Engineer: The target is acylphosphatase from Pseudomonadota.

Target sequence: MNTSPAVRRLLVSGLVQGVGYRHATTVVAARLAVHGWVRNLADGRVEVAVWGEAEAVARLIAWTRQGPPAGRVDGVLVEEGPAAWSGAATGFVQRPTAAGPEAL

Starting minibinder: MPSLDEVMREIREEVRGGEGEDDAEESIRHVERTGDLDRLIRFAISFAVYSPDPAFARFAERLKEVKRAMQ

Structure prediction before any mutation:
């Protein structure tokens, strides 16, 4: 059993803003008991920071490739996130729109 | 048939203070700027899947009716 959290940053492209993507992500993340946040980026992408149990994080990532039914996901870039995220906050929230992705 | 403005007002009220408020507001403003309902319809469909509130499925159907009447 892997006791270390998985920590990932996702950049989601496609028809993903204005289609309920962020809200759907928060609901799925809560069901999977993963932590992090989701936000829109000014360039039209959605950014997700997620950490938690590795299999649960993998399931969240798999869901982000599908997205909600009225959206269209063209791609998901998955990167390692900084370990410090996993020690910070619990829960999964929406954050305000940002000009660009979080510096890693 | 309820007017587009009535449906949009009801959507704003239903999402007030909730997780969908920002998306709803953005999608409604898109309708107001362009007259294009497609983004708002997509929002309502997607939100209905992930919300326990049955109102959003009904909003999606009402918006589709409005769109058909505009054609």
């Amino acid at each position: 059993m892997n006791t270390s959290p998985a920590v990932r940053r996702l950049l989601v492209s496609g028809l993903v803003q204005g289609v309920g993507y962020r809200h759907a992500t928060t609901v799925v993340a809560a069901r999977l008991a993963v932590h992090g946040w989701v936000r829109n980026l000014a360039d039209g992408r959605v950014e997700v920071a997620v950490w938690g149990e590795a299999e649960a994080v993998a399931r969240l990532i798999a869901w982000t490739r599908q997205g909600p039914p009225a959206g269209r996901v063209d791609g998901v870039l998955v990167e390692e996130g900084p370990a410090a995220w996993s020690g910070a906050a619990t829960g999964f929230v929406q954050r305000p729109t940002a000009a660009g992705p979080e510096a890693l | 048939m309820p007017s587009l403005d009535e449906v949009m007002r009801e959507i704003r009220e239903e999402v007030r203070g909730g997780e969908g408020e920002d998306d709803a507001e953005e999608s409604i403003r898109h309708v107001e700027r362009t007259g294009d309902l497609d983004r708002l319809i997509r929002f309502a469909i997607s939100f209905a899947v992930y919300s326990p509130d049955p109102a959003f499925a009904r909003f999606a159907e009402r918006l589709k009716e409005v769109k058909r009447a505009m054609q």

Analyst: All structures and effects here come from comparing computed models of the complex, and none is measured.

Engineer: What does F47M do in the binder's third helix?

Analyst: Predicted affinity rises sharply. Methionine rests against target H23, as phenylalanine did. Elsewhere, binder F43 gains contact with target V19, while hydrogen bonds from the binder's E19 side chain to target Q94 and from binder S46 to target A70 disappear. A flexible chain may let the helix settle better than a rigid ring does. This variant becomes the template, the design that further mutations build on.

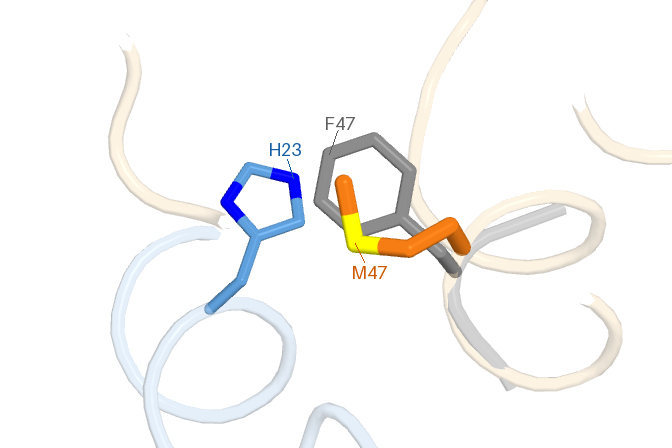
F47M beside target H23, with the old side chain in gray, the new one in orange and the target's residues in blue. Here and below, any dashes link polar atoms that lie close in one sampled model; the discussion ignores those that don't recur across predictions.

Engineer: And D23H, in the second helix?

Analyst: It is predicted to diminish binding greatly, so the template keeps D23. The aspartate hydrogen-bonds to the backbone of target G18 and G20 and forms a salt bridge with target R22. Histidine is larger and lacks the negative charge, which probably suits that loop poorly. The variant cannot be placed reliably on the target, so its contacts are unknown.

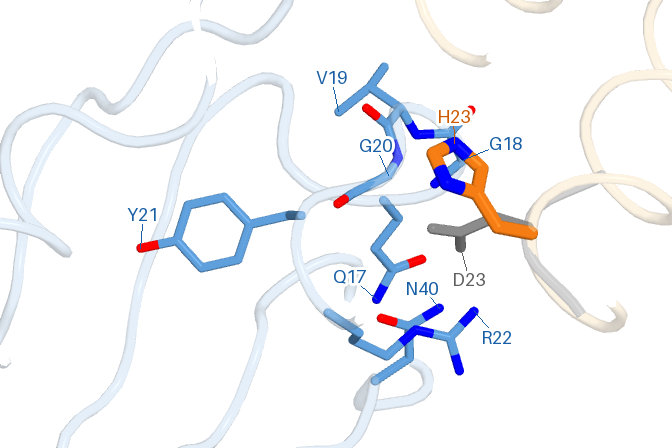
D23H laid onto the earlier design's pose, near target G18, G20 and R22.

Engineer: How does E19G fare, in the loop before the second helix?

Analyst: It gives a large rise in predicted affinity and joins the template. Glutamate touched target H23, T26 and Q94 and hydrogen-bonded to T26. Glycine keeps only the backbone hydrogen bond to Q94, while binder D23 gains contact with target G20. The lost contacts don't explain a gain, but glycine's backbone freedom may help the nearby aspartate seat itself.

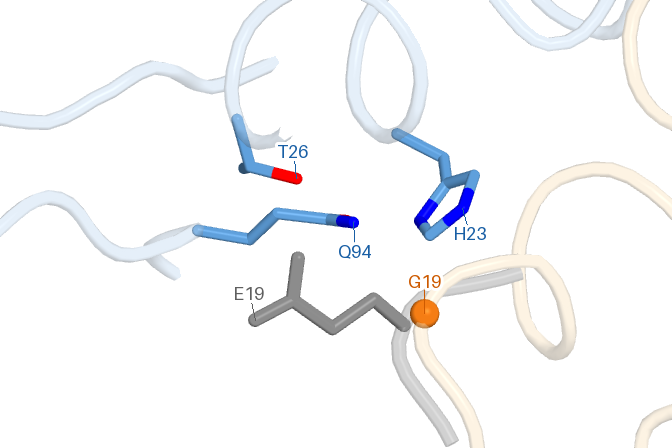
E19G with target H23, T26 and Q94.

Engineer: What about R39P, in the third helix?

Analyst: Predicted affinity falls steeply, and R39 stays. Arginine lay against target G18, which proline only grazes. Hydrogen bonds from binder E26 to target N40 and from the backbone of binder Y50 to target H23 also vanish. Proline restricts the backbone and has no amide hydrogen, so it may distort the helix and disturb distant contacts.

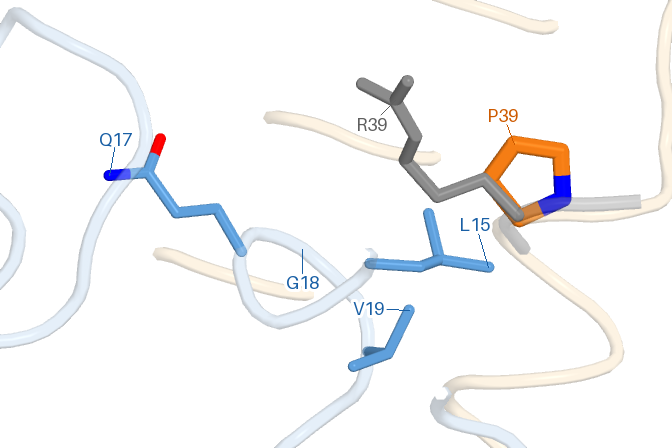
R39P with target L15, Q17, G18 and V19.

Engineer: In the same helix, what happens with M47E?

Analyst: The mutation is predicted to diminish binding severely and is dropped. Glutamate replaces methionine's packing against target H23 with a hydrogen bond, and binder Y50 loses its backbone bond to that histidine. The new bond probably fails to repay the cost of drawing a charged group out of water.

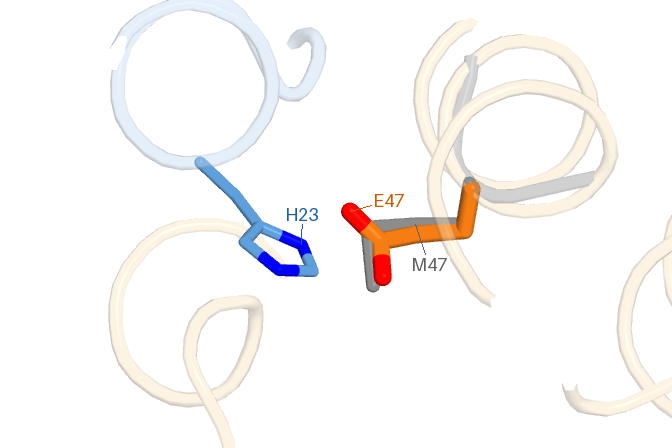
M47E next to target H23.

Engineer: What is the effect of E26M, in the second helix?

Analyst: It is predicted to boost binding, and the template takes it on. Glutamate made a salt bridge with target R22 and a hydrogen bond to target N40. Methionine instead lies along target Q17 and G18. Covering that loop may be worth more than polar interactions that compete with water.

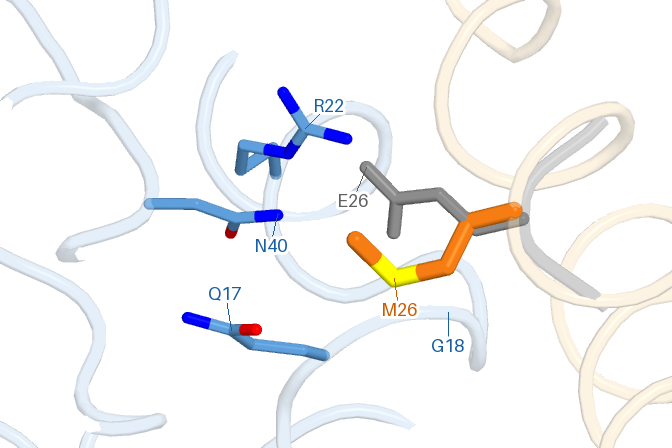
E26M among target Q17, G18, R22 and N40.

Engineer: And S46N, in the third helix?

Analyst: Predicted affinity rises, so N46 is carried forward. Serine hydrogen-bonded to the backbone of target V19 and touched target P68. Asparagine preserves those interactions, and also meets target A70 and bonds to its backbone. Its longer side chain, ending in an amide that both donates and accepts hydrogen bonds, seems suited to bridging these target loops.

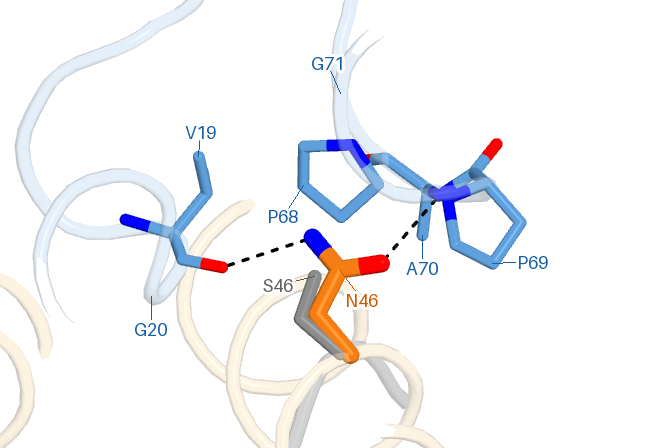
S46N with target V19, G20 and P68 through G71.

Engineer: Back in the second helix, how does M26L compare?

Analyst: Predicted affinity is about level, and the template retains M26. Either side chain touches target G18, although with leucine, binder D22 loses its packing against target R22. A similarly sized nonpolar group appears to do the same job.

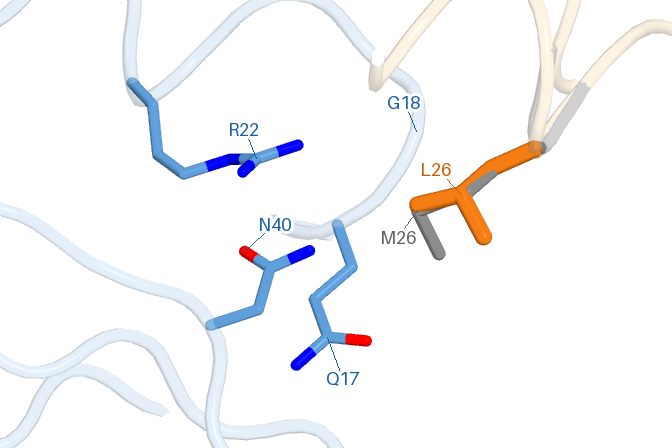
M26L near target Q17, G18, R22 and N40.

Engineer: What does G19P do in the binder's loop?

Analyst: It leaves predicted binding essentially unchanged, so G19 remains. Proline keeps the backbone hydrogen bond to target Q94 and adds contact with target H23, while packing is lost between binder D22 and target R22 and between binder F43 and target G20. These changes may cancel. Since rigid proline does as well as glycine, flexibility alone is unlikely to explain E19G, and removing glutamate may be what mattered.

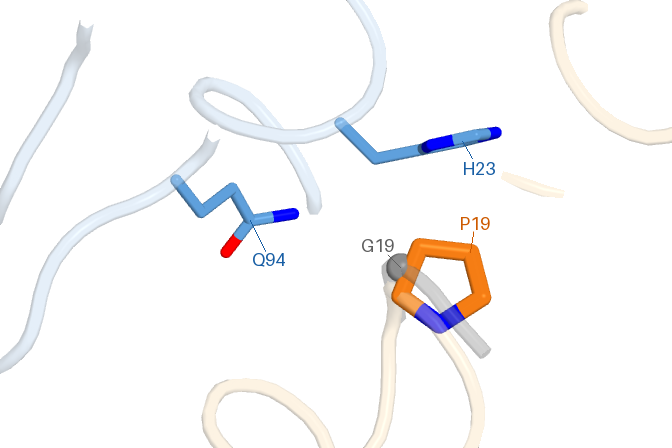
G19P beside target H23 and Q94.

Engineer: How about S27N, in the second helix?

Analyst: Predicted affinity falls, and serine is kept. Both residues hydrogen-bond to the backbone of target G18. With asparagine, however, binder D23 loses its own bond to G18 and its close fit against target G20, and binder D22 no longer leans on target R22. The extra bulk probably nudges these neighbours out of place.

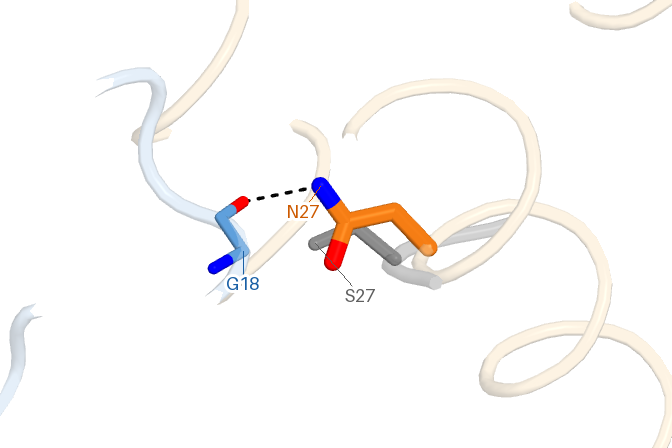
S27N next to target G18.

Engineer: What comes of D23Y, a turn earlier in that helix?

Analyst: There is a large fall in predicted affinity, and the template stands. Tyrosine reaches target H23 and Q94 and hydrogen-bonds to Q94, but gives up aspartate's bonds to target G18 and G20 and the salt bridge with R22. Binder G19 also loses its bond to Q94, and binder D22 its packing against R22. The ring's new contacts seem a poor substitute for that polar network.

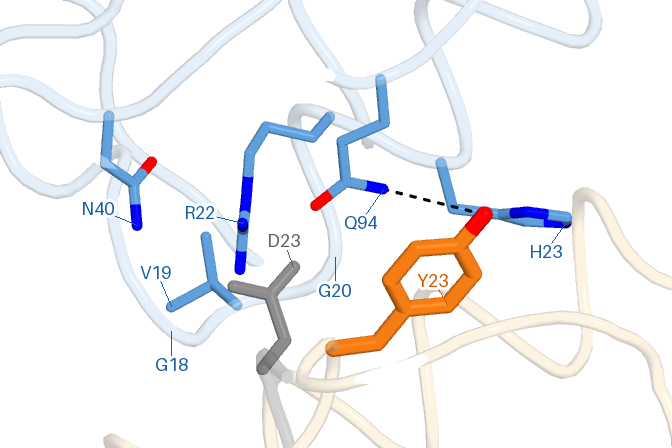
D23Y with target G18, G20, R22, H23 and Q94.

Engineer: And I45M, in the third helix?

Analyst: Predicted affinity hardly moves, so I45 stays. Isoleucine and methionine both rest on target A70, which suggests that this small nonpolar contact accepts a branched or an unbranched chain.

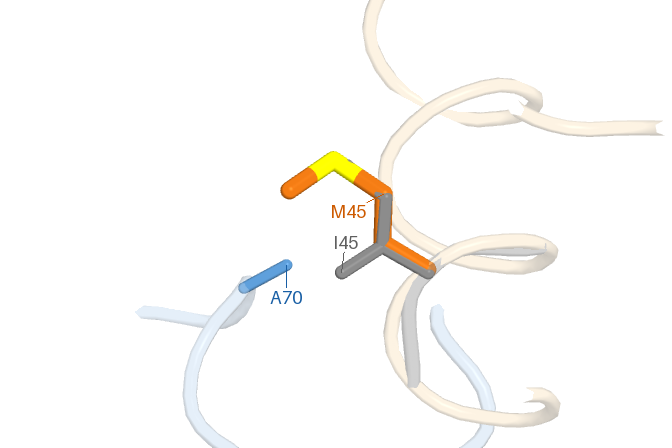
I45M beside target A70.

Engineer: What does R42L do in that helix?

Analyst: Binding is predicted to be much the same, and the template keeps R42. Leucine covers target L15, V19 and A70 as arginine did, without the hydrogen bond to A70's backbone, and binder R39 gains contact with V19. Arginine may contribute mainly through its hydrocarbon stem, or the new contact may offset the lost bond.

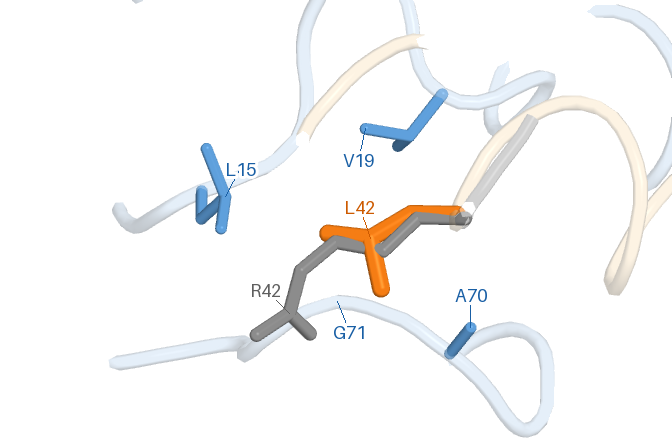
R42L among target L15, V19, A70 and G71.

Engineer: How does R39W turn out, a turn earlier?

Analyst: It makes no appreciable difference to predicted affinity and is not adopted. Arginine touched target G18, whereas tryptophan lies against target L15 and V19. Tolerance of such a different side chain supports the idea that proline's penalty here came from the backbone.

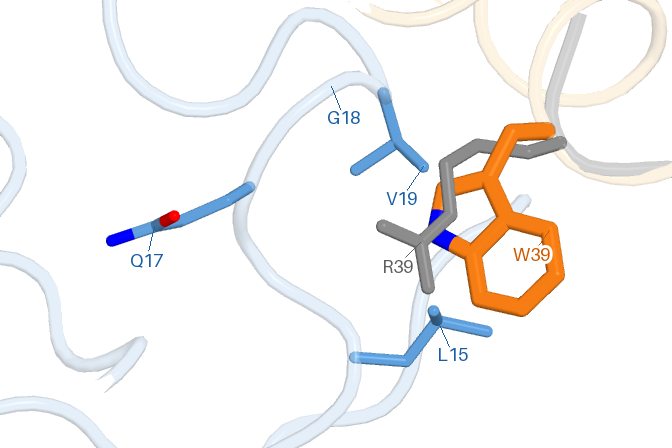
R39W near target L15, Q17, G18 and V19.

Engineer: What about M26R, in the second helix?

Analyst: Predicted affinity holds roughly steady, so M26 remains. Arginine trades the contact with target G18 for a hydrogen bond to target T97, and brings its positive charge near target R22. The bond may balance the repulsion and lost packing. This position therefore need not be nonpolar, and the gain from E26M may owe something to removing glutamate.

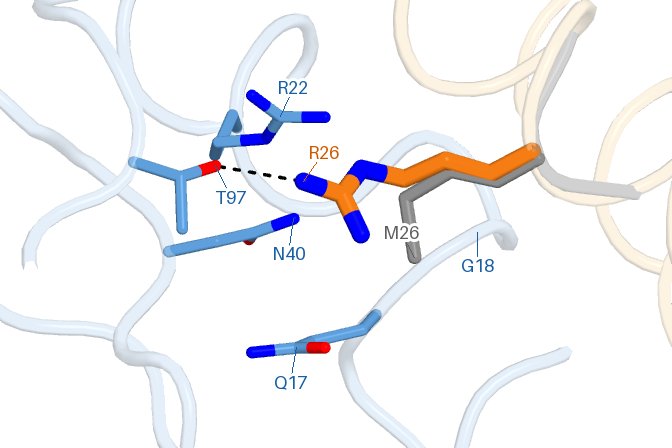
M26R with target G18, R22 and T97.

Engineer: And D23W, in the same helix?

Analyst: It is predicted to diminish binding, and D23 is retained. Like tyrosine, tryptophan meets target H23 and Q94 and bonds to Q94, abandoning aspartate's links to target G18, G20 and R22. Binder G19 loses its bond to Q94, and binder D22 and V49 lose their packing against target R22 and P69, respectively. Losing the aspartate network is again the likely cause, though the contacts don't explain why the penalty is smaller than tyrosine's.

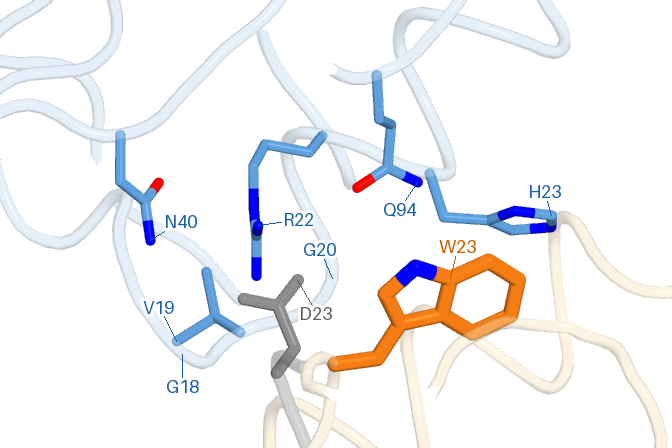
D23W with target G18, G20, R22, H23 and Q94.

Engineer: Which design comes out best overall?

Analyst: The template carrying E19G/E26M/S46N/F47M. Its predicted affinity is far above that of the starting design, and its interface is modelled with confidence.

Final sequence: MPSLDEVMREIREEVRGGGGEDDAEMSIRHVERTGDLDRLIRFAINMAVYSPDPAFARFAERLKEVKRAMQ

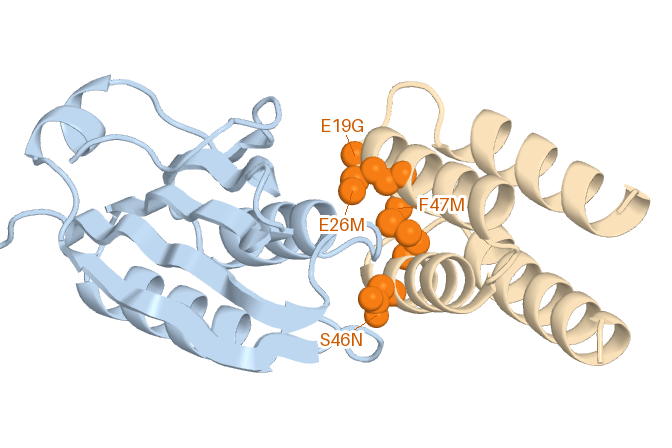
The whole final complex, with the target in pale blue, the binder in pale orange and the side chains that differ from the start as orange spheres.

Engineer: So what does this target want from a binder?

Analyst: The predictions favor compact polar side chains that hydrogen-bond to the backbone of its loops. Binder D23 engages target G18 and G20 while pairing with R22, binder S27 bonds to G18, and binder N46 bridges target V19 and A70.

Around these they favor nonpolar packing, notably methionine at binder position 47 against target H23, in preference to phenylalanine or glutamate. Binder F43 covers target V19 and G20, and binder V49 meets target P69. Binder Y50 sits among target A24, V27, V28, W63 and P68, with a hydrogen bond to W63. No variant changes F43, V49 or Y50, so their preferences are untested.

Other binder positions allow a choice with similar predicted affinity: glycine or proline at 19, methionine, leucine or arginine at 26, arginine or tryptophan at 39, arginine or leucine at 42, and isoleucine or methionine at 45. The predictions disfavor aromatic rings at 23, asparagine at 27, proline at 39, and glutamate at 19, 26 or 47, even where the side chain makes a hydrogen bond of its own.